A nanobody against a tetratricopeptide repeat protein

The target, a tetratrico peptide repeat group 5 domain-containing protein from unclassified Opitutaceae (possibly one domain of it): MSDWKPILDAIIGSRHGGQIEALVPRLRDLDRRFPHIAEIQYQLAWTLDTLDRPAEALPYYEKALVLGLAEPNEHIGALIGLANCQRLDGAADRAVSTLQNARLQFPDNPELLPWLALALHAAGRPADAVRELVDVLLDTTEAPELMAQQRALRHHAGKL

The starting nanobody: QVQLVESGGGLVQAGGSLRLSCAASGYVSGILNMGWFRQAPGKEREGVAAMDLALELTLYADSVKGRFTISRDKGKNTVYLQMDSLKPEDTATYYCAALVILPGSRIKFHWGQGTQVTVSS

Co-folded model of the target and the binder:
Amino acid sequence: MSDWKPILDAIIGSRHGGQIEALVPRLRDLDRRFPHIAEIQYQLAWTLDTLDRPAEALPYYEKALVLGLAEPNEHIGALIGLANCQRLDGAADRAVSTLQNARLQFPDNPELLPWLALALHAAGRPADAVRELVDVLLDTTEAPELMAQQRALRHHAGKL
Amino acid sequence: QVQLVESGGGLVQAGGSLRLSCAASGYVSGILNMGWFRQAPGKEREGVAAMDLALELTLYADSVKGRFTISRDKGKNTVYLQMDSLKPEDTATYYCAALVILPGSRIKFHWGQGTQVTVSS
Repeated sequence: MSDWKPILDAIIGSRHGGQIEALVPRLRDLDRRFPHIAEIQYQLAWTLDTLDRPAEALPYYEKALVLGLAEPNEHIGALIGLANCQRLDGAADRAVSTLQNARLQFPDNPELLPWLALALHAAGRPADAVRELVDVLLDTTEAPELMAQQRALRHHAGKL
Repeated sequence: QVQLVESGGGLVQAGGSLRLSCAASGYVSGILNMGWFRQAPGKEREGVAAMDLALELTLYADSVKGRFTISRDKGKNTVYLQMDSLKPEDTATYYCAALVILPGSRIKFHWGQGTQVTVSS
């Protein structure tokens, strides 16, 4: 079941040499020939998402995750993509739920947290969004000036 | 270490029903999804049903839609496959599978030992 992989790699590798939109029919044809391949679903979702078509991308992200993405960066990328599509589709509470569960699955991965903050803001929870952004900034910064403000910023963000 | 134990297979007449169970134990906190695959003699293993546990999303093979239902026990790390309106073509060894995140951010499929389902005409 690896006949699809070289074809997918060729499609993905060609996106720098042409319009990304032209990849959609190629990826859909590959999906028809090799149904239920998580990586194909993910690449189709990402391509549609990049083309600013999140409503079409959303079910492909869902299918990729249900099928199982064994590459961690793709799995995390699919969770982020799904949540952002949910937020853009007006389902901000679902986006928050998706990313809260994702942070439990990938607790050492801070890239989820700015997307969670965007979802929280869209869900009408801006105090929670600011607190998440302050926390992730302080958890990841190497700037001495920000590190010097850590206790004060955490204290005041916690009171929001 | 995740361990998956299937049960509930057996011999059934066409049109009958069976319910398969898959109990997960060990490192269950890393389980991302669970599902069922099947393999008939001389054929490749094929996906039957899957569930993303956090998203509560399900997916079914076209050949089983409307006849099979995947479900979970919220209080246990157990998934079920309810198989109704069984056909002789459903005869296969059924495997539980789980996608698991491991230490070091690796993700890997884990498989059960399989349980035999035989549907007689």

The site spans the target's helical E62–L67, the following G68–E71 loop, and residues such as P72, H75, L82, N101 and F106. Structures and binding outcomes here are all computed, never measured. Numbering is sequential along each chain, and residues belong to the binder unless marked as the target's.

1. Q: L32 rests on target H75 and Q105, N33 hydrogen-bonds to the backbone of target L65 and V66, and I107 covers target A70, P72, H75 and F106. Would L32->Q, N33->L and I107->Y be predicted to bind better or worse than the start? A: Far worse, with no reliable pose. Leucine's side chain cannot make N33's hydrogen bonds, though any of the three replacements could be responsible.

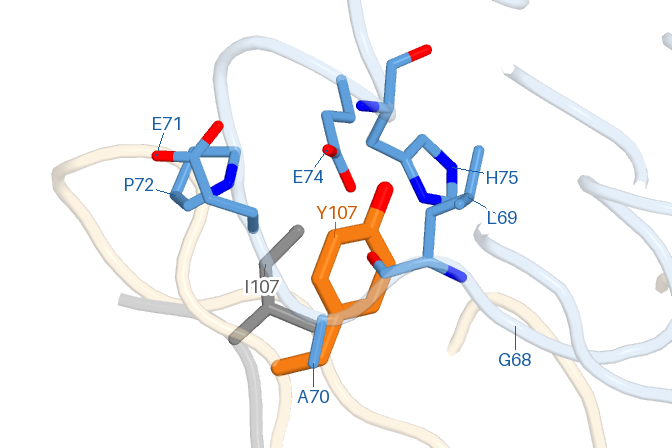
I107->Y laid onto the starting pose near target A70, P72 and H75, with the old side chain gray, the new orange and target residues blue. Dashes in these pictures mark polar contacts in a single prediction; the description keeps to bonds found in a majority of the models.

2. Q: S105 grazes target P72. Might S105->N, together with N33->L at the backbone-bonding position, be expected to bind more poorly? A: Yes, far more poorly, and the pose is again uncertain. The shared N33->L is the natural suspect, although it is not tested alone.

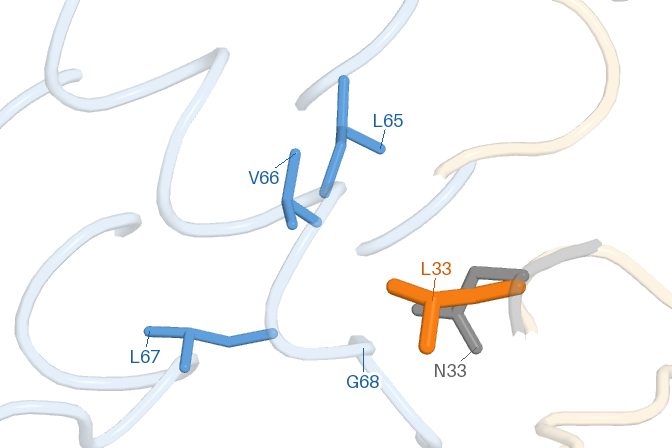
N33->L laid onto the starting pose beside target L65 and V66.

3. Q: M51 brushes target V66, L57 packs against target E62 and V66, and L59 against target K63, V66 and L67. Do M51->W, L57->Y and L59->K reduce predicted affinity? A: Yes, greatly, and no dependable pose emerges. Added bulk and charge may disrupt the greasy fit around target V66.

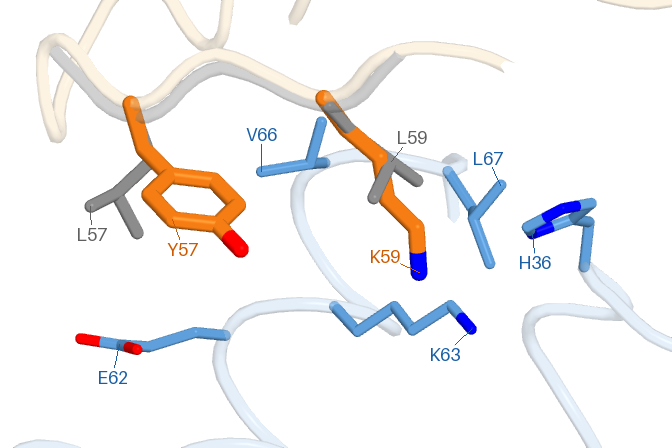
L59->K and L57->Y laid onto the starting pose near target E62, K63, V66 and L67.

4. Q: I101 lies against target F106, L32 against target H75 and Q105, and L59 against target K63, V66 and L67. Does a mutant with L32->Y, L59->I and I101->L retain, exceed or fall short of the start's predicted binding? A: It falls far short. Without a trustworthy pose, contacts cannot explain why.

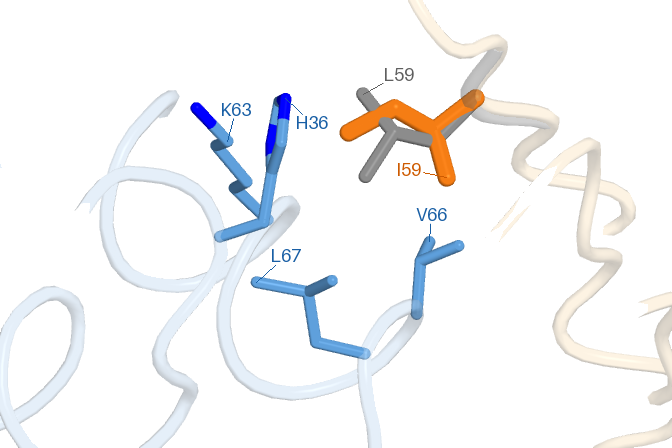
L59->I laid onto the starting pose near target K63, V66 and L67.

5. Q: F109 skims target L67 and G68. Would F109->W, with L59->I at the helix contact, be predicted to bind better or worse? A: Better, and this becomes the working design. Both residues keep the same partners, so contacts do not explain the gain. Isoleucine at 59 is evidently tolerated here, casting suspicion on mutant 4's other replacements.

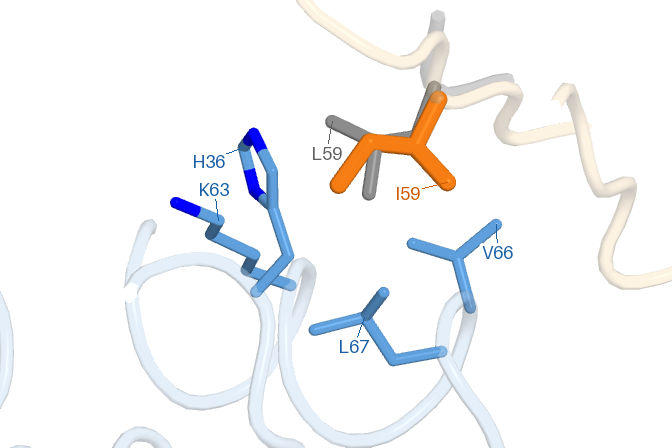
L59->I beside target K63, V66 and L67.

6. Q: I107 in CDR3 spans target A70, P72, H75 and F106. Might I107->P be expected to bind more poorly than the working design? A: Yes, far more poorly, with no convincing pose. Proline is shorter and constrains the backbone, so it probably spoils the packing or the loop's shape.

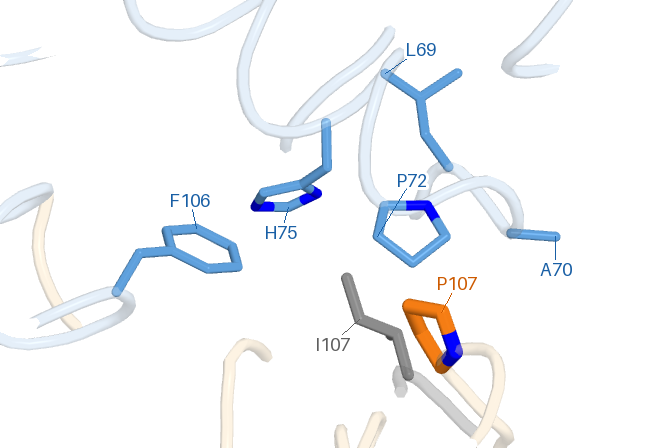
I107->P near target A70, P72, H75 and F106.

7. Q: D52 in CDR2 leans on target V66. Does D52->N reduce predicted affinity? A: No, it raises it, and joins the working design. N52 keeps that contact and hydrogen-bonds to the backbone of target L65. Its amide can donate to a carbonyl oxygen, which charged aspartate cannot, and this likely explains the gain.

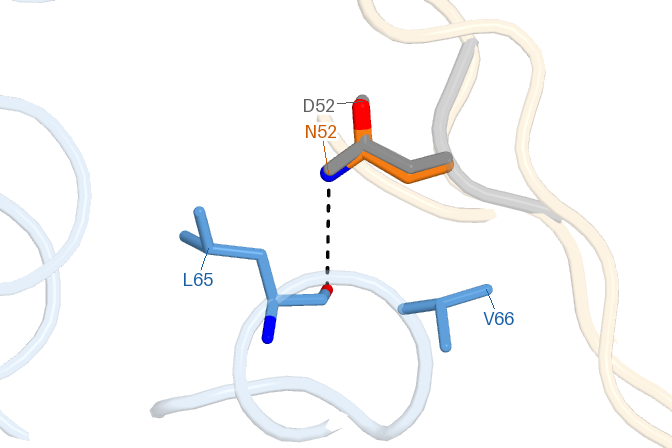
D52->N beside target L65 and V66.

8. Q: A50 grazes target V66, L55 packs against target L65 and L82, and I59 against target K63, V66 and L67. Do A50->P, L55->Y and I59->T retain, exceed or fall short of the working design's predicted binding? A: They fall short. Y55 shifts to target L79, T98 and N101, bonding to the backbone of target T98 and A102. T59 keeps only target V66, which N52 stops packing against. The new bonds apparently do not repay the lost packing.

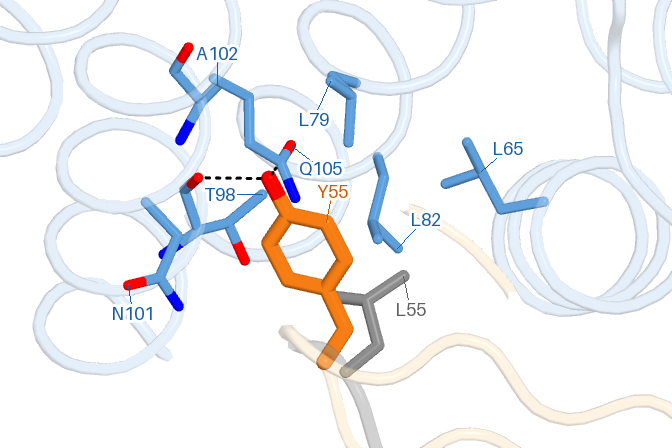
Y55 from L55->Y among target L65, L82, T98 and N101.

9. Q: A54 meets target N101, I59 sits on target K63, V66 and L67, and W109 skims target L67, G68 and A70. Would A54->P, I59->V and W109->A be predicted to bind better or worse? A: Far worse. P54 and V59 keep their partners, but A109 loses steady contact, N33 its bond to target L65, and L99 its hold on target A70. Tryptophan may brace its neighbors, though its effect is not isolated.

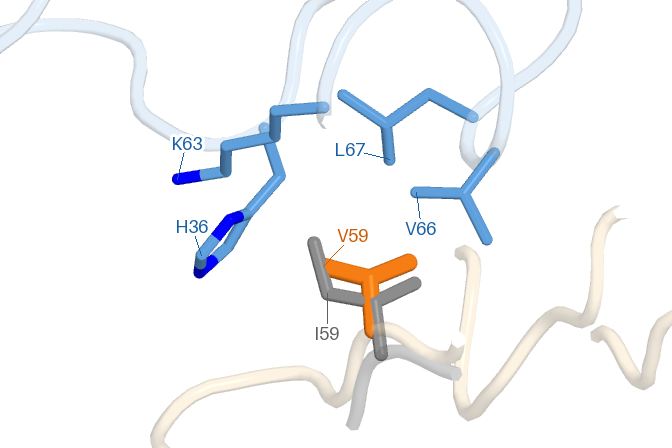
I59->V beside target K63, V66 and L67.

10. Q: L32 rests on target H75 and Q105, T58 brushes target V66, and L99 packs against target G68 and A70. Might L32->G, T58->N and L99->F be expected to bind more poorly? A: Yes. G32 only grazes target Q105, N58 stays peripheral, and F99 covers target G68, L69 and H75. I107 loses target F106, perhaps because the larger ring displaces CDR3.

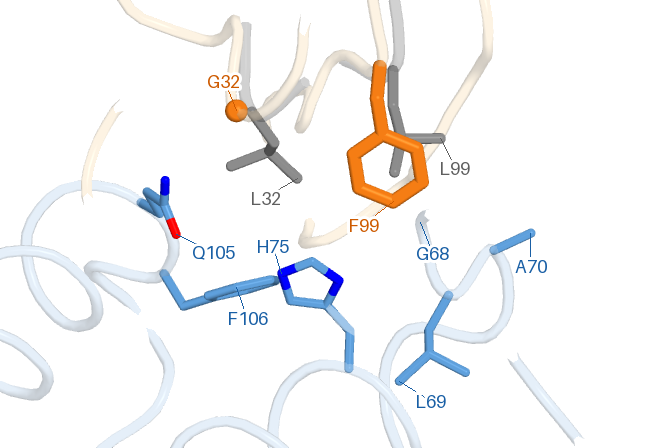
L99->F and L32->G near target G68, A70, H75 and Q105.

11. Q: L99 lies over the target loop at G68 and A70. Does L99->T alone reduce predicted affinity? A: Yes, sharply. T99 makes no lasting contact, N52 and L55 lose their grip on target L65, and I107 leaves target F106, despite a new salt bridge from R106 to target E71. Short, polar threonine probably cannot reach the loop, letting the binder shift.

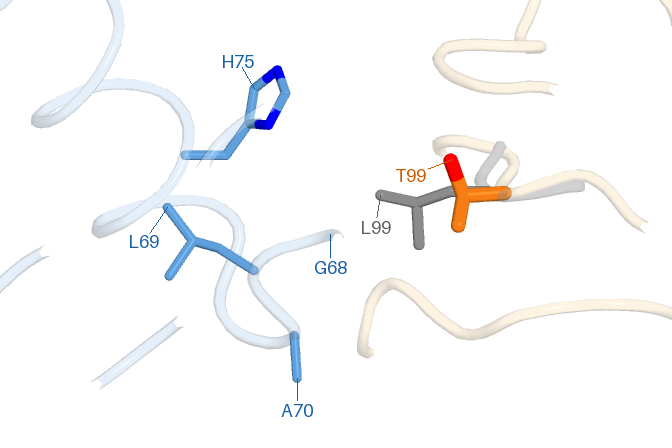
L99->T near target G68, L69 and A70.

12. Q: Does I107->A, at the residue covering target A70, P72, H75 and F106, retain, exceed or fall short of the working design's predicted binding? A: It falls far short. A107 keeps only target A70, adding a backbone-to-backbone hydrogen bond there. The R106 salt bridge reappears, while N52 loses its bond. A methyl group seems too small for this patch.

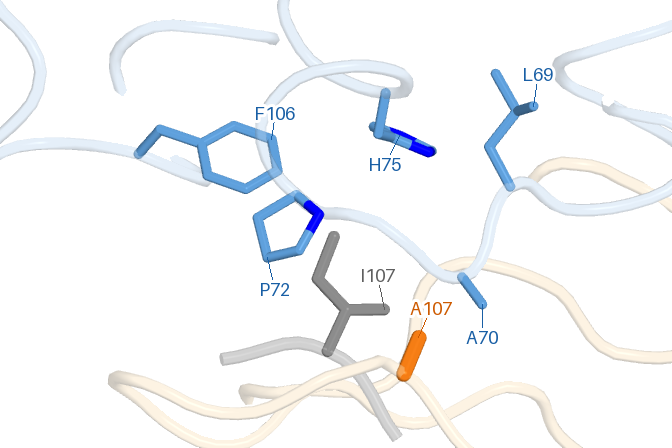
I107->A near target A70, P72, H75 and F106.

13. Q: N33 bonds to the backbone of target L65 and V66, M51 brushes target V66, and I107 fills the patch by target P72. Would N33->S, M51->K and I107->L be predicted to bind better or worse? A: Far worse. S33 bonds only to target V66, K51 stays marginal, and L107 settles on target G68 and H75, losing its other partners. Both side-chain length at 33 and branching at 107 may matter.

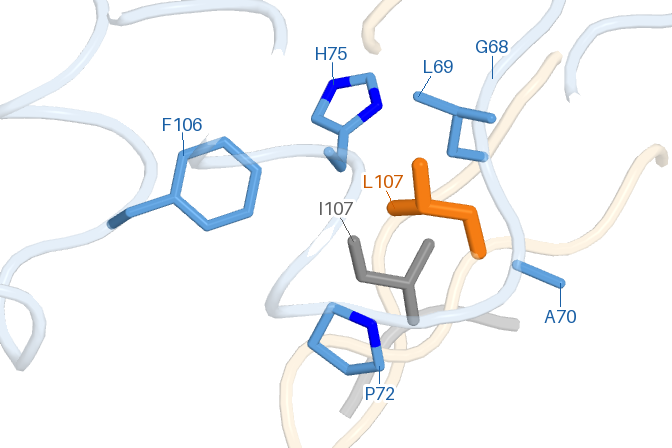
I107->L near target G68, P72, H75 and F106.

14. Q: N52 bonds to target L65's backbone and leans on target V66, which T58 brushes. Might N52->M and T58->F be expected to bind more poorly? A: Yes. M52 packs against target L65 without the bond, F58 gains little, and L55 leaves target L65 and L82. This fits a need for a hydrogen-bond donor at 52.

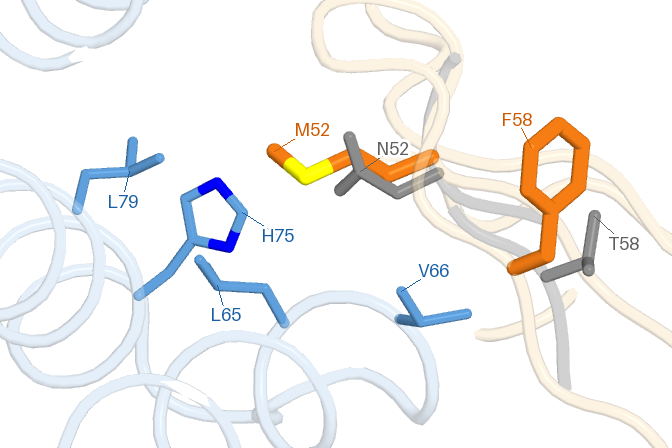
N52->M and T58->F with target L65 and V66.

15. Q: L32 rests on target H75 and Q105, S105 now hydrogen-bonds to target N109, and K108 has no stable contact. Do L32->S, S105->N and K108->E reduce predicted affinity? A: No, they raise it, and all enter the working design. S32 only grazes target H75, N105 keeps the bond, E108 stays clear, and I101 gains target Q105. A smaller residue 32 may make room for I101, as also seen in mutant 10, but no single replacement can be credited.

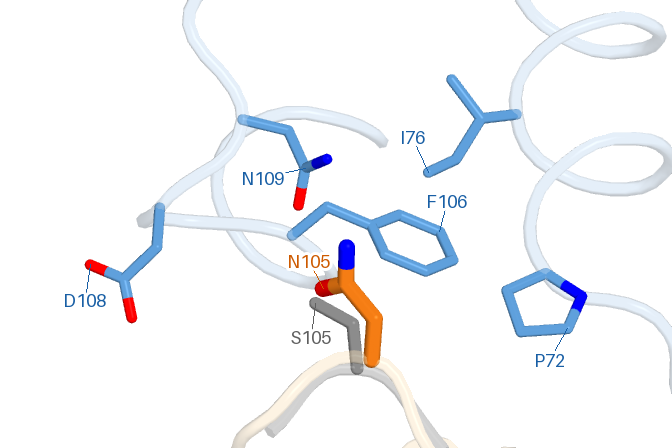
S105->N near target P72, F106 and N109.

16. Q: L55 packs against target L65 and L82, and L99 against target G68 and A70. Do L55->F and L99->M retain, exceed or fall short of the working design's predicted binding? A: They fall far short. F55 moves to target L79, L82 and T98, and M99 keeps only target G68. N52 and N105 lose their bonds, and I107 loses target F106. Hydrophobicity without leucine's shape seems insufficient.

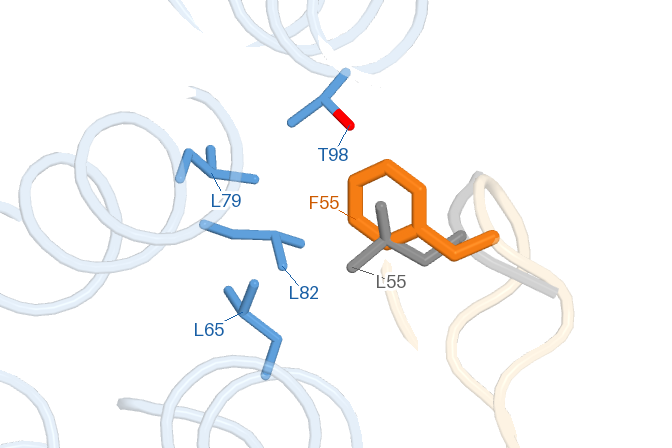
L55->F among target L65, L79, L82 and T98.

The best design is mutant 15, which carries L32->S, D52->N, L59->I, S105->N, K108->E and F109->W. It has a confidently modelled interface and is predicted to bind far better than the start.

Its sequence: QVQLVESGGGLVQAGGSLRLSCAASGYVSGISNMGWFRQAPGKEREGVAAMNLALELTIYADSVKGRFTISRDKGKNTVYLQMDSLKPEDTATYYCAALVILPGNRIEWHWGQGTQVTVSS

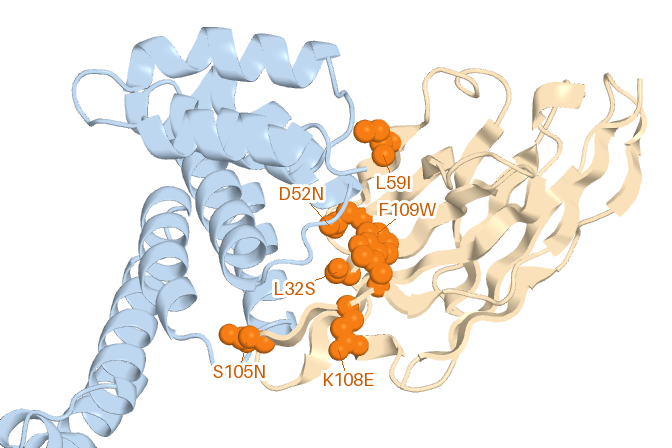
The final complex, target pale blue and binder pale orange, with side chains that differ from the start as orange spheres.

For this target, the predictions favor asparagines at binder positions 33 and 52, bonding to the backbone around target L65 and V66. Around them they favor aliphatic packing: L55 on target L65 and L82, and L57 and I59 around target V66. In CDR3 they favor L99 over target G68 and A70, I101 against target Q105 and F106, and I107 across target A70, P72, H75 and F106. W109 by target G68 and a polar residue 105 reaching target N109 complete the interface, while position 32 can be small.

The predictions most clearly disfavor threonine at 99 and proline or alanine at 107. Aromatics at 55 or 99 and nonpolar residues at 33 or 52 also fare poorly, though only in combinations. New polar contacts do not appear to compensate for losing this core packing.